Mutating an antibody Fv against a DUF4296 domain protein

The site on this DUF4296 domain-containing protein from Mucilaginibacter lappiensis poses a problem of mixed chemistry. Acidic, basic and amide side chains lie beside nonpolar patches on a mostly helical surface, so an antibody has to satisfy charges and hydrogen bonds while covering hydrophobic groups. All structures and binding outcomes here are model predictions, and none is a measurement.

Target sequence: MKNSYSLFTFLILFITSSCHSHNTANVDITEKLRSSPTFNKYLELNIHLANGLKNGTYNYAHLNKTDIRDHNADFVDKLPADQLYTIYASAGMTNTKDYIDTQISLNKYYEQLMKEYPELLGLSIKDRVKLFKKVRILEKNK

Starting Fv: VH: EVKLEESGGGLVQPGGSMKLSCAASGFTFSDFAMDWVRQSPEKGLEWVAEIRSARRNYAIHYAESVKGRFTVSRDDSKSSVYLQMNSLRAEDTGIYYCSGIGFYYWGQGTLVTVSA VL: QVVLTQSPGIMSASPGEKVTITCSASSSVLLLYWFQQKPGTSPKLWIYSASNLVSGVPARFRGSGSGTSYSLTISRMEAEDAATYYCQQWSSRFYTFGGGTKLEIK

This is the structural model for those sequences.
Amino acid sequence: MKNSYSLFTFLILFITSSCHSHNTANVDITEKLRSSPTFNKYLELNIHLANGLKNGTYNYAHLNKTDIRDHNADFVDKLPADQLYTIYASAGMTNTKDYIDTQISLNKYYEQLMKEYPELLGLSIKDRVKLFKKVRILEKNK
Amino acid sequence: EVKLEESGGGLVQPGGSMKLSCAASGFTFSDFAMDWVRQSPEKGLEWVAEIRSARRNYAIHYAESVKGRFTVSRDDSKSSVYLQMNSLRAEDTGIYYCSGIGFYYWGQGTLVTVSA
Amino acid sequence: QVVLTQSPGIMSASPGEKVTITCSASSSVLLLYWFQQKPGTSPKLWIYSASNLVSGVPARFRGSGSGTSYSLTISRMEAEDAATYYCQQWSSRFYTFGGGTKLEIK
């Protein structure tokens, strides 16, 4: 369970490069995201997915095709939903429609965040992940 | 209805350059990776290049046969993907298709002829 | 890079005949797709992930295989099935096509 949860968090938040870049815009963007309805929906979907992975809803840790776990994020923008449903279900996933539809929704809200806050595109993927984790923790502690 | 339409093909001499365009409509273009595939009588179908969506940080991959000579790009505001072809060779001759959404959709193709 | 070898290169079949087209890979593939192409038209996706028929593909078509060995079977040849069929493999960053099998009606 903990290994699957860590892998899930890794897949949802994207793998990043190592460079860290600071400026005063990073502090400002934290507060913008905290009040963003788009970010709040993105966070809600991430929590939904994380809970499903943690409680075994998707059978993700036991998928028959080990490469499918590595390809989850690689295929969502390559394949139509009907192919995604079939491929993941054939690998042993359960509640596949919920998993795939949630991932598709996460991609749409992520894209919307980049449009609403173009300064995010100036951050490395690693720094975006750190920022999103920071904002999530701040919202959780309210 | 999904529609893909390639343009920009024609006759070009070896060593020359050419830029192809593919205009897309009928789907949310920015959500999907796009591919270039070419076809010739000698080699059949050959994948050329891929460009991923913003969600995948616009990652690009090339077939080994074109790496270093071809450049793929996209403009999501115009729902278009492009293929810049440099240092063209006779073996680059063929019909060039753009394709997307799990290869469900293909344009009608644009002919590129590399001949002296 | 994965090489796909299709066999036969060309074949003919009479109406009602069973047809089998093979696709062999030089190493195991992740996803194997099949395309149908008729002269003067773009390829059409026919079968995805080895065995799944695209909507609208006749039920007489079947895809099978895993690892390095794949096949497309037509249980009863129809005149409209005359076309060239291509297999395609997916890896994480590359796609390759087989050389094609031209299927003709007798």

Numbering runs sequentially along each chain. Antibody residues always carry VH or VL, and residues without a chain label belong to the target.

At the start, the VH loops surround Asp77 and Lys78 and reach toward Asn107 and Glu111, while VL covers Phe75, Gln83, Thr86 and Ile87. Each design is built on the incumbent, the best sequence so far, and compared with it.

Design 1 is VH E50G, which looks like a better predicted binder than the starting Fv. VH Glu50 forms a salt bridge with Lys78, whereas glycine makes no lasting contact. The salt bridges from VH Asp35 to Lys78 and VH Arg56 to Asp74 also go, while VH Arg52 gains a hydrogen bond to the Ala73 backbone and contact with Asp77. The extra room may let VH Arg52 resettle, but the contacts do not clearly explain the gain. This becomes the incumbent.

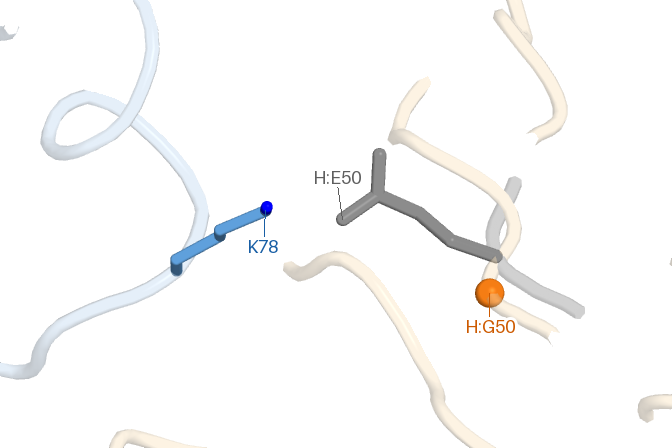
VH E50G beside Lys78, with the old side chain in gray, the new in orange and target residues in blue. Here and below, any dashes link polar atoms that lie close in one sampled model; the text goes by what most predictions agree on, which may be fewer bonds.

Design 2, VH I101V, has a predicted affinity similar to the incumbent's. Both side chains rest against Pro80, and VL Trp90 picks up contact with Asp74. Valine seems large enough to cover the proline ring without isoleucine's extra carbon. The incumbent stays.

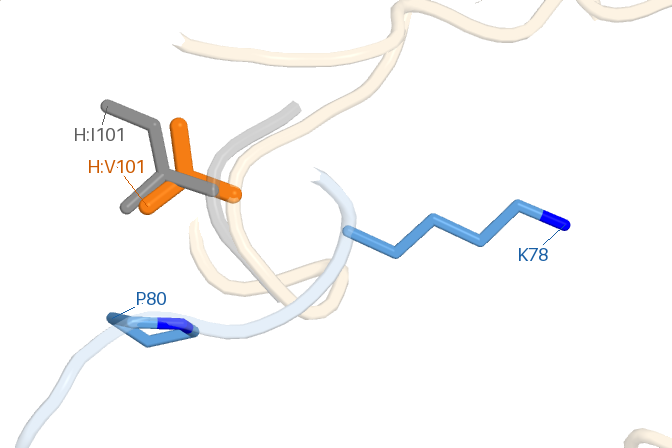
VH I101V with Lys78 and Pro80.

Design 3, VL Y95N, reads as a loss for predicted binding. VL Tyr95 only grazes Lys78, yet with asparagine that contact goes and the pose shifts. VH Arg52 loses its bond to Ala73 and VH Arg56 leaves Val76 and Asp77, although VL Ser92 gains a bond to Asp74. The ring may matter more for supporting the loops than for touching the target.

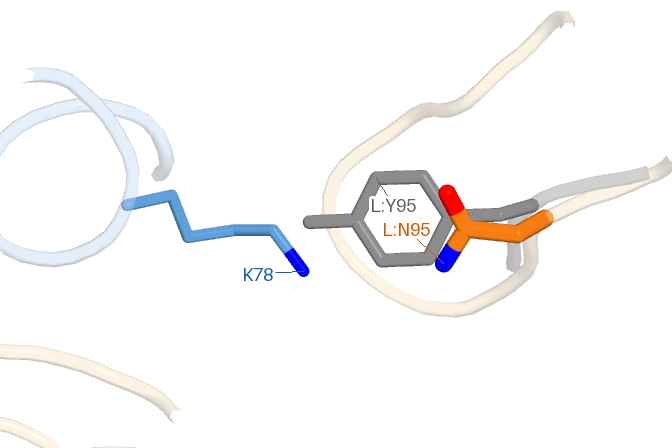
VL Y95N near Lys78.

Design 4 combines VH A33G, R52S and Y104W with VL L30Y, and the prediction is much worse. The model cannot place this Fv reliably, so only the old contacts are known. VH Ala33 bonds to Asp77 through its backbone, VH Arg52 pairs with Asp74 and Asp77, VH Tyr104 hydrogen-bonds to Asp82, and VL Leu30 lies against Ile68, His71 and Phe75. Serine cannot replace the salt bridges, but no one mutation can be blamed.

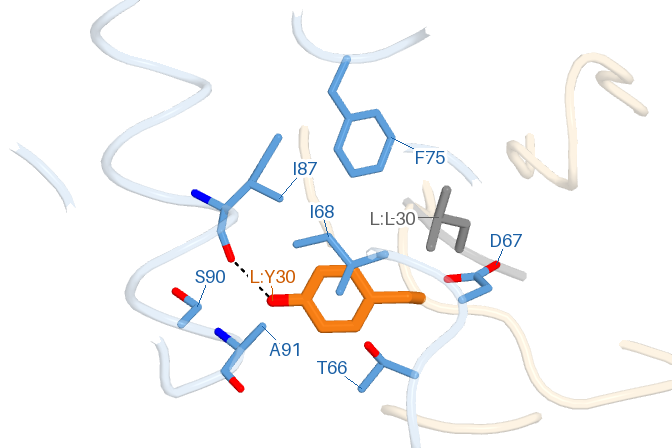
VL L30Y with Asp67, Ile68, Phe75 and Ile87.

Design 5 carries VH F32Y and G102A with VL Y33R and Y95W, and the computed call on binding is strongly unfavorable. Again no dependable pose emerges. In the incumbent, VH Phe32 and VL Tyr95 just brush the target, while the VH Gly102 backbone bonds to Lys78 and Gln83, and VL Tyr33 also bonds to Gln83. Disturbing both partners of Gln83 is a plausible, unproven cause.

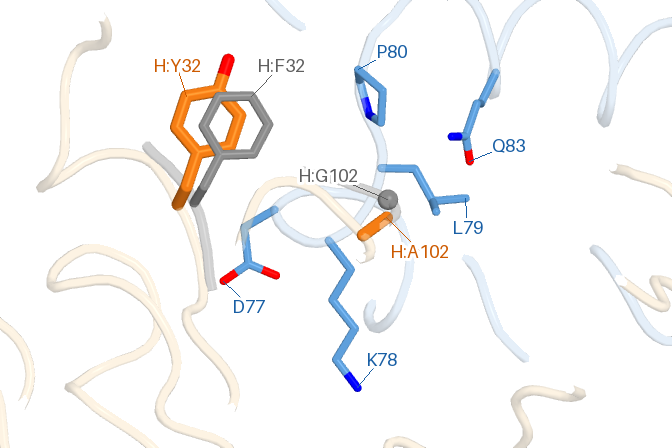
VH F32Y and G102A laid onto the earlier design's pose, with Asp77, Lys78, Leu79, Pro80 and Gln83.

Design 6 brings VH G50E and R55S together with VL L30V and W90Y, and predicted affinity goes up. VH Glu50 restores its salt bridge to Lys78. VH Ser55 gives up arginine's salt bridge to Glu111 and hydrogen-bonds to Asn107, while VH Ala54 now meets Glu111 and VH Asn57 bonds to Arg128. VL Val30 keeps Asp67 and Phe75 but loses Ile68 and His71, and VL Tyr90 trades Leu79 for Phe75 while keeping Lys78.

Smaller side chains may let the loops seat better, though the credit belongs to the set. All four carry forward into the new incumbent, undoing the mutation of design 1 without showing which residue is preferable at VH 50 in this setting.

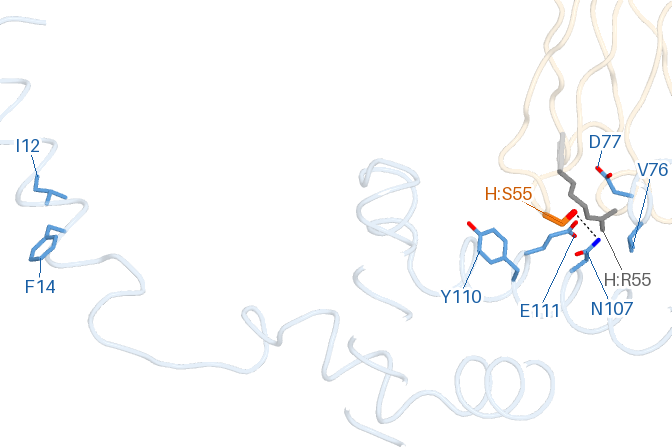
VH R55S with Val76, Asp77, Asn107, Tyr110 and Glu111.

Design 7, VH I101R, looks like a weaker binder than the incumbent in the model. Arginine still touches Pro80, so the contacts alone do not explain the drop. Since valine is tolerated here, a reasonable inference is that a compact nonpolar group suits this spot better than a long cation near Lys78.

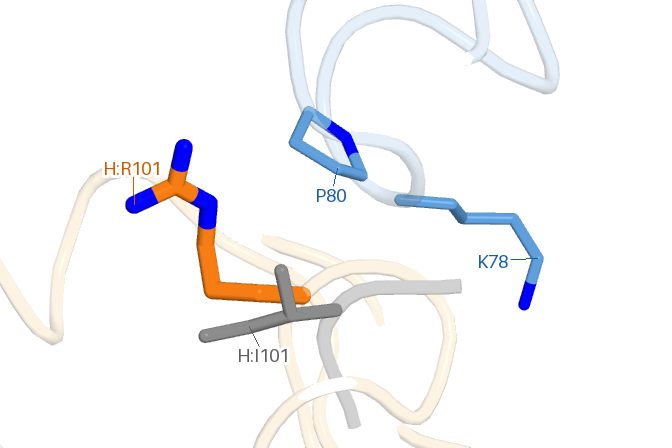
VH I101R with Lys78 and Pro80.

Design 8, VL Y48Q, has far lower predicted affinity. VL Tyr48, a framework residue, lies across Gln83 and Thr86 and hydrogen-bonds to Thr86. Glutamine retains only the Gln83 contact. The damage spreads to the other chain, where VH Gly102 loses its bond to Gln83 and VH Tyr104 lets go of Asp82. The rigid ring probably braces this whole corner, which a flexible amide cannot do.

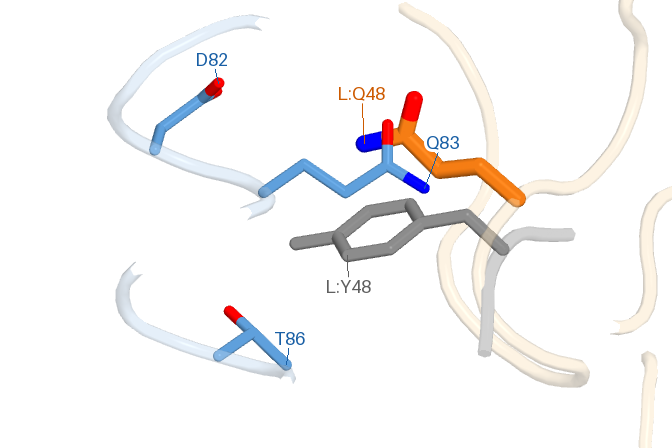
VL Y48Q with Asp82, Gln83 and Thr86.

Design 9, with VH S53N, R56H and I101D plus VL V30Y, amounts to a large predicted loss. VH Asn53 adds bonds to Asn107 and Glu111, VL Tyr30 extends to Ile68 and His71, and VH Asp101 stays against Pro80. VH His56 bonds to Asp77 but lacks arginine's salt bridge to Asp74 and its bonds to Ala73 and Asn107. That loss, or a carboxylate against proline, could outweigh the new contacts, but the effects cannot be separated.

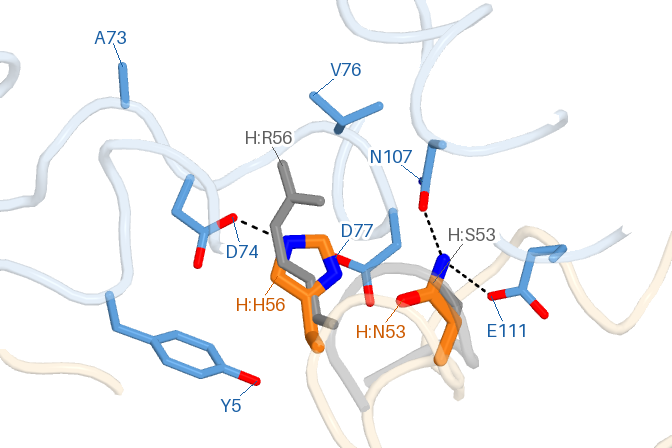
VH R56H and S53N with Ala73, Asp74, Asp77, Asn107 and Glu111.

Design 10 is VH A54V, and in a word the prediction is better. Alanine touches only Glu111, while valine keeps that contact and reaches Met114. The added methyl groups likely bury more nonpolar surface against the methionine, with no other contact changing. This becomes the incumbent.

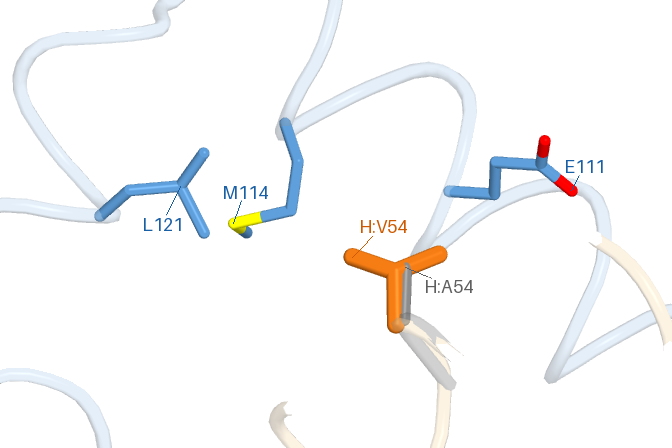
VH A54V with Glu111, Met114 and Leu121.

Design 11 joins VH R56D to VL V30G, Y33I and Y48S, and its modelled effect on binding is very unfavorable. Its pose is too uncertain to read. The mutations put an acid where VH Arg56 pairs with Asp74, remove the VL Val30 side chain from His71 and Phe75, and replace the tyrosines bonded to Gln83 and Thr86. Losing VL Tyr48 is already costly in design 8, and the rest may add to it.

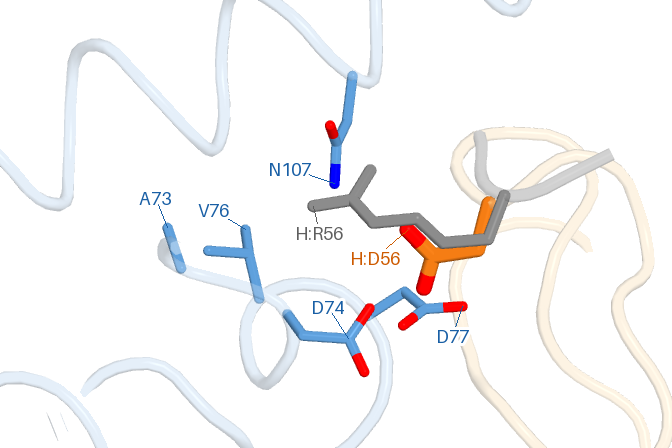
VH R56D laid onto the earlier design's pose, with Ala73, Asp74, Asp77 and Asn107.

Design 12 contains VH S30P, S53R and G102L with VL S92G, and predicted affinity falls sharply. VH Pro30 drops the bond to Glu111, and VH Arg53 swaps serine's hydrogen bonds to Asp77 for a salt bridge. VH Leu102 touches Lys78, Leu79 and Pro80 but loses glycine's backbone bonds, while VL 92 remains marginal. VH Ala33 also loses its backbone bond to Asp77, suggesting that the added bulk holds the loops away from the target.

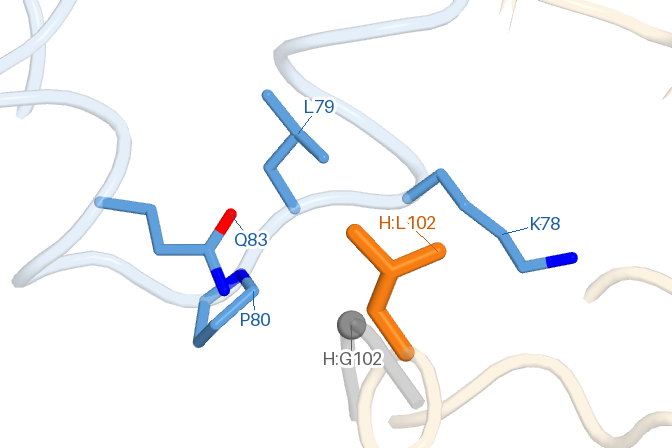
VH G102L with Lys78, Leu79, Pro80 and Gln83.

Design 13, VH S55K, looks like a much poorer predicted binder than the incumbent. Lysine still touches Asn107 but lacks serine's hydrogen bond to it. VH Arg56 loses its own bond to Asn107, and VH Asn57 its bond to Tyr110. A long side chain appears to unsettle this polar network, consistent with the gain in design 6, where serine replaces arginine.

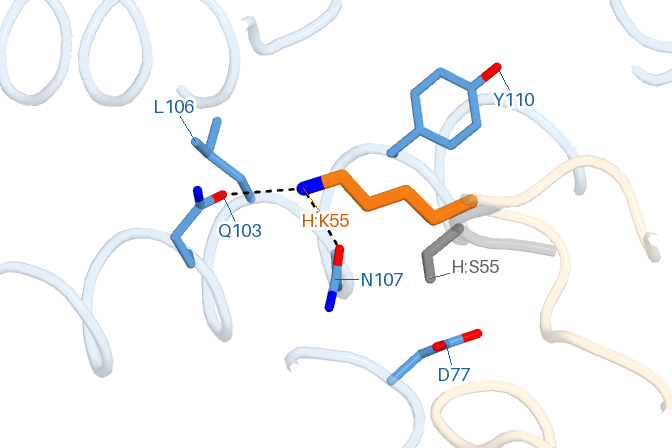
VH S55K with Asp77, Asn107 and Tyr110.

Design 14, with VH V54A, S55R and R56S plus VL V30Y, comes out far lower in predicted affinity. VH Ala54 loses Glu111 and Met114. VH Arg55 forms a salt bridge to Glu111 but no hydrogen bond to Asn107, and VH Ser56 bonds to Asp77 in place of Ala73, Asp74 and Asn107. VL Tyr30 leaves Phe75, and VH Asn57 parts from Tyr110 and Ile125. The result fits designs 10 and 13 without isolating a cause.

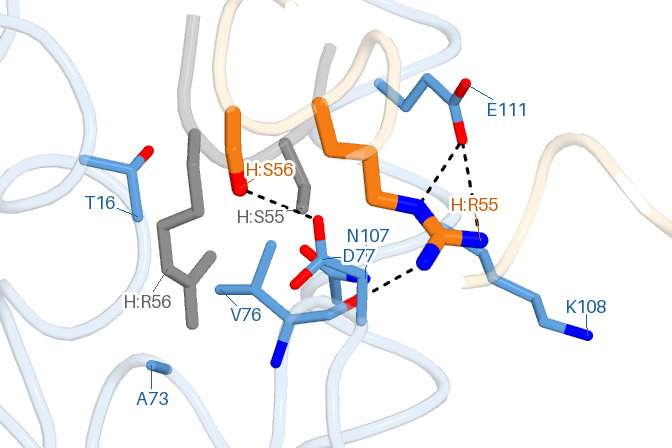
VH S55R and R56S with Ala73, Asp77, Asn107 and Glu111.

Design 15, VH R52K, makes no real difference to predicted binding. Lysine keeps the bond to the Asp74 backbone and the salt bridge to Asp77. It gives up the salt bridge to Asp74 but also avoids arginine's close approach to the like-charged Lys78, which regains VH Asp35 as a partner. These changes may roughly cancel, and the incumbent stays.

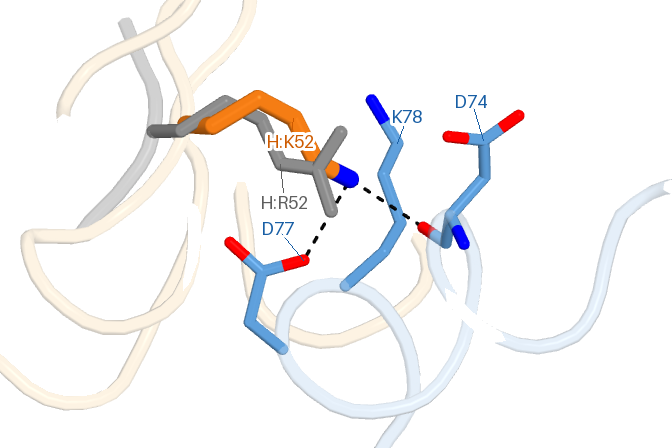
VH R52K with Asp74, Asp77 and Lys78.

The best overall is design 10, which differs from the start by VH A54V and R55S and VL L30V and W90Y. It is predicted to bind far better than the starting Fv, and its interface is modelled with confidence.

Final Fv: VH: EVKLEESGGGLVQPGGSMKLSCAASGFTFSDFAMDWVRQSPEKGLEWVAEIRSVSRNYAIHYAESVKGRFTVSRDDSKSSVYLQMNSLRAEDTGIYYCSGIGFYYWGQGTLVTVSA VL: QVVLTQSPGIMSASPGEKVTITCSASSSVVLLYWFQQKPGTSPKLWIYSASNLVSGVPARFRGSGSGTSYSLTISRMEAEDAATYYCQQYSSRFYTFGGGTKLEIK

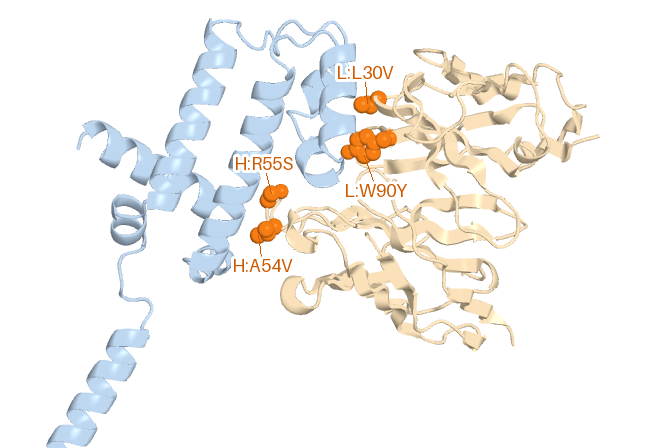
The whole final complex, with the target in pale blue, the Fv in pale orange and side chains that differ from the start as orange spheres.

For this target, the predictions favor valine at VH 54 against Met114, serine at VH 55 against Asn107, and isoleucine or valine at VH 101 against Pro80. They favor tyrosine at VL 48 across Gln83 and Thr86 and at VL 95 near Lys78. Arginine and lysine serve about equally at VH 52 beside Asp77, while an acid at VH 50 is not shown to be necessary.

On weaker evidence from combined mutations, they favor keeping VH Arg56 for Asp74, VH Ala33, Ser53 and Gly102 for close hydrogen bonding to Asp77 and Lys78, VL Tyr33 for Gln83, and VL Val30 and Tyr90 over Phe75. They disfavor long cations at VH 55 and 101 and small polar replacements for VL Tyr48 or Tyr95, and they give no support to extra bulk that adds contacts at the cost of the central backbone hydrogen bonds.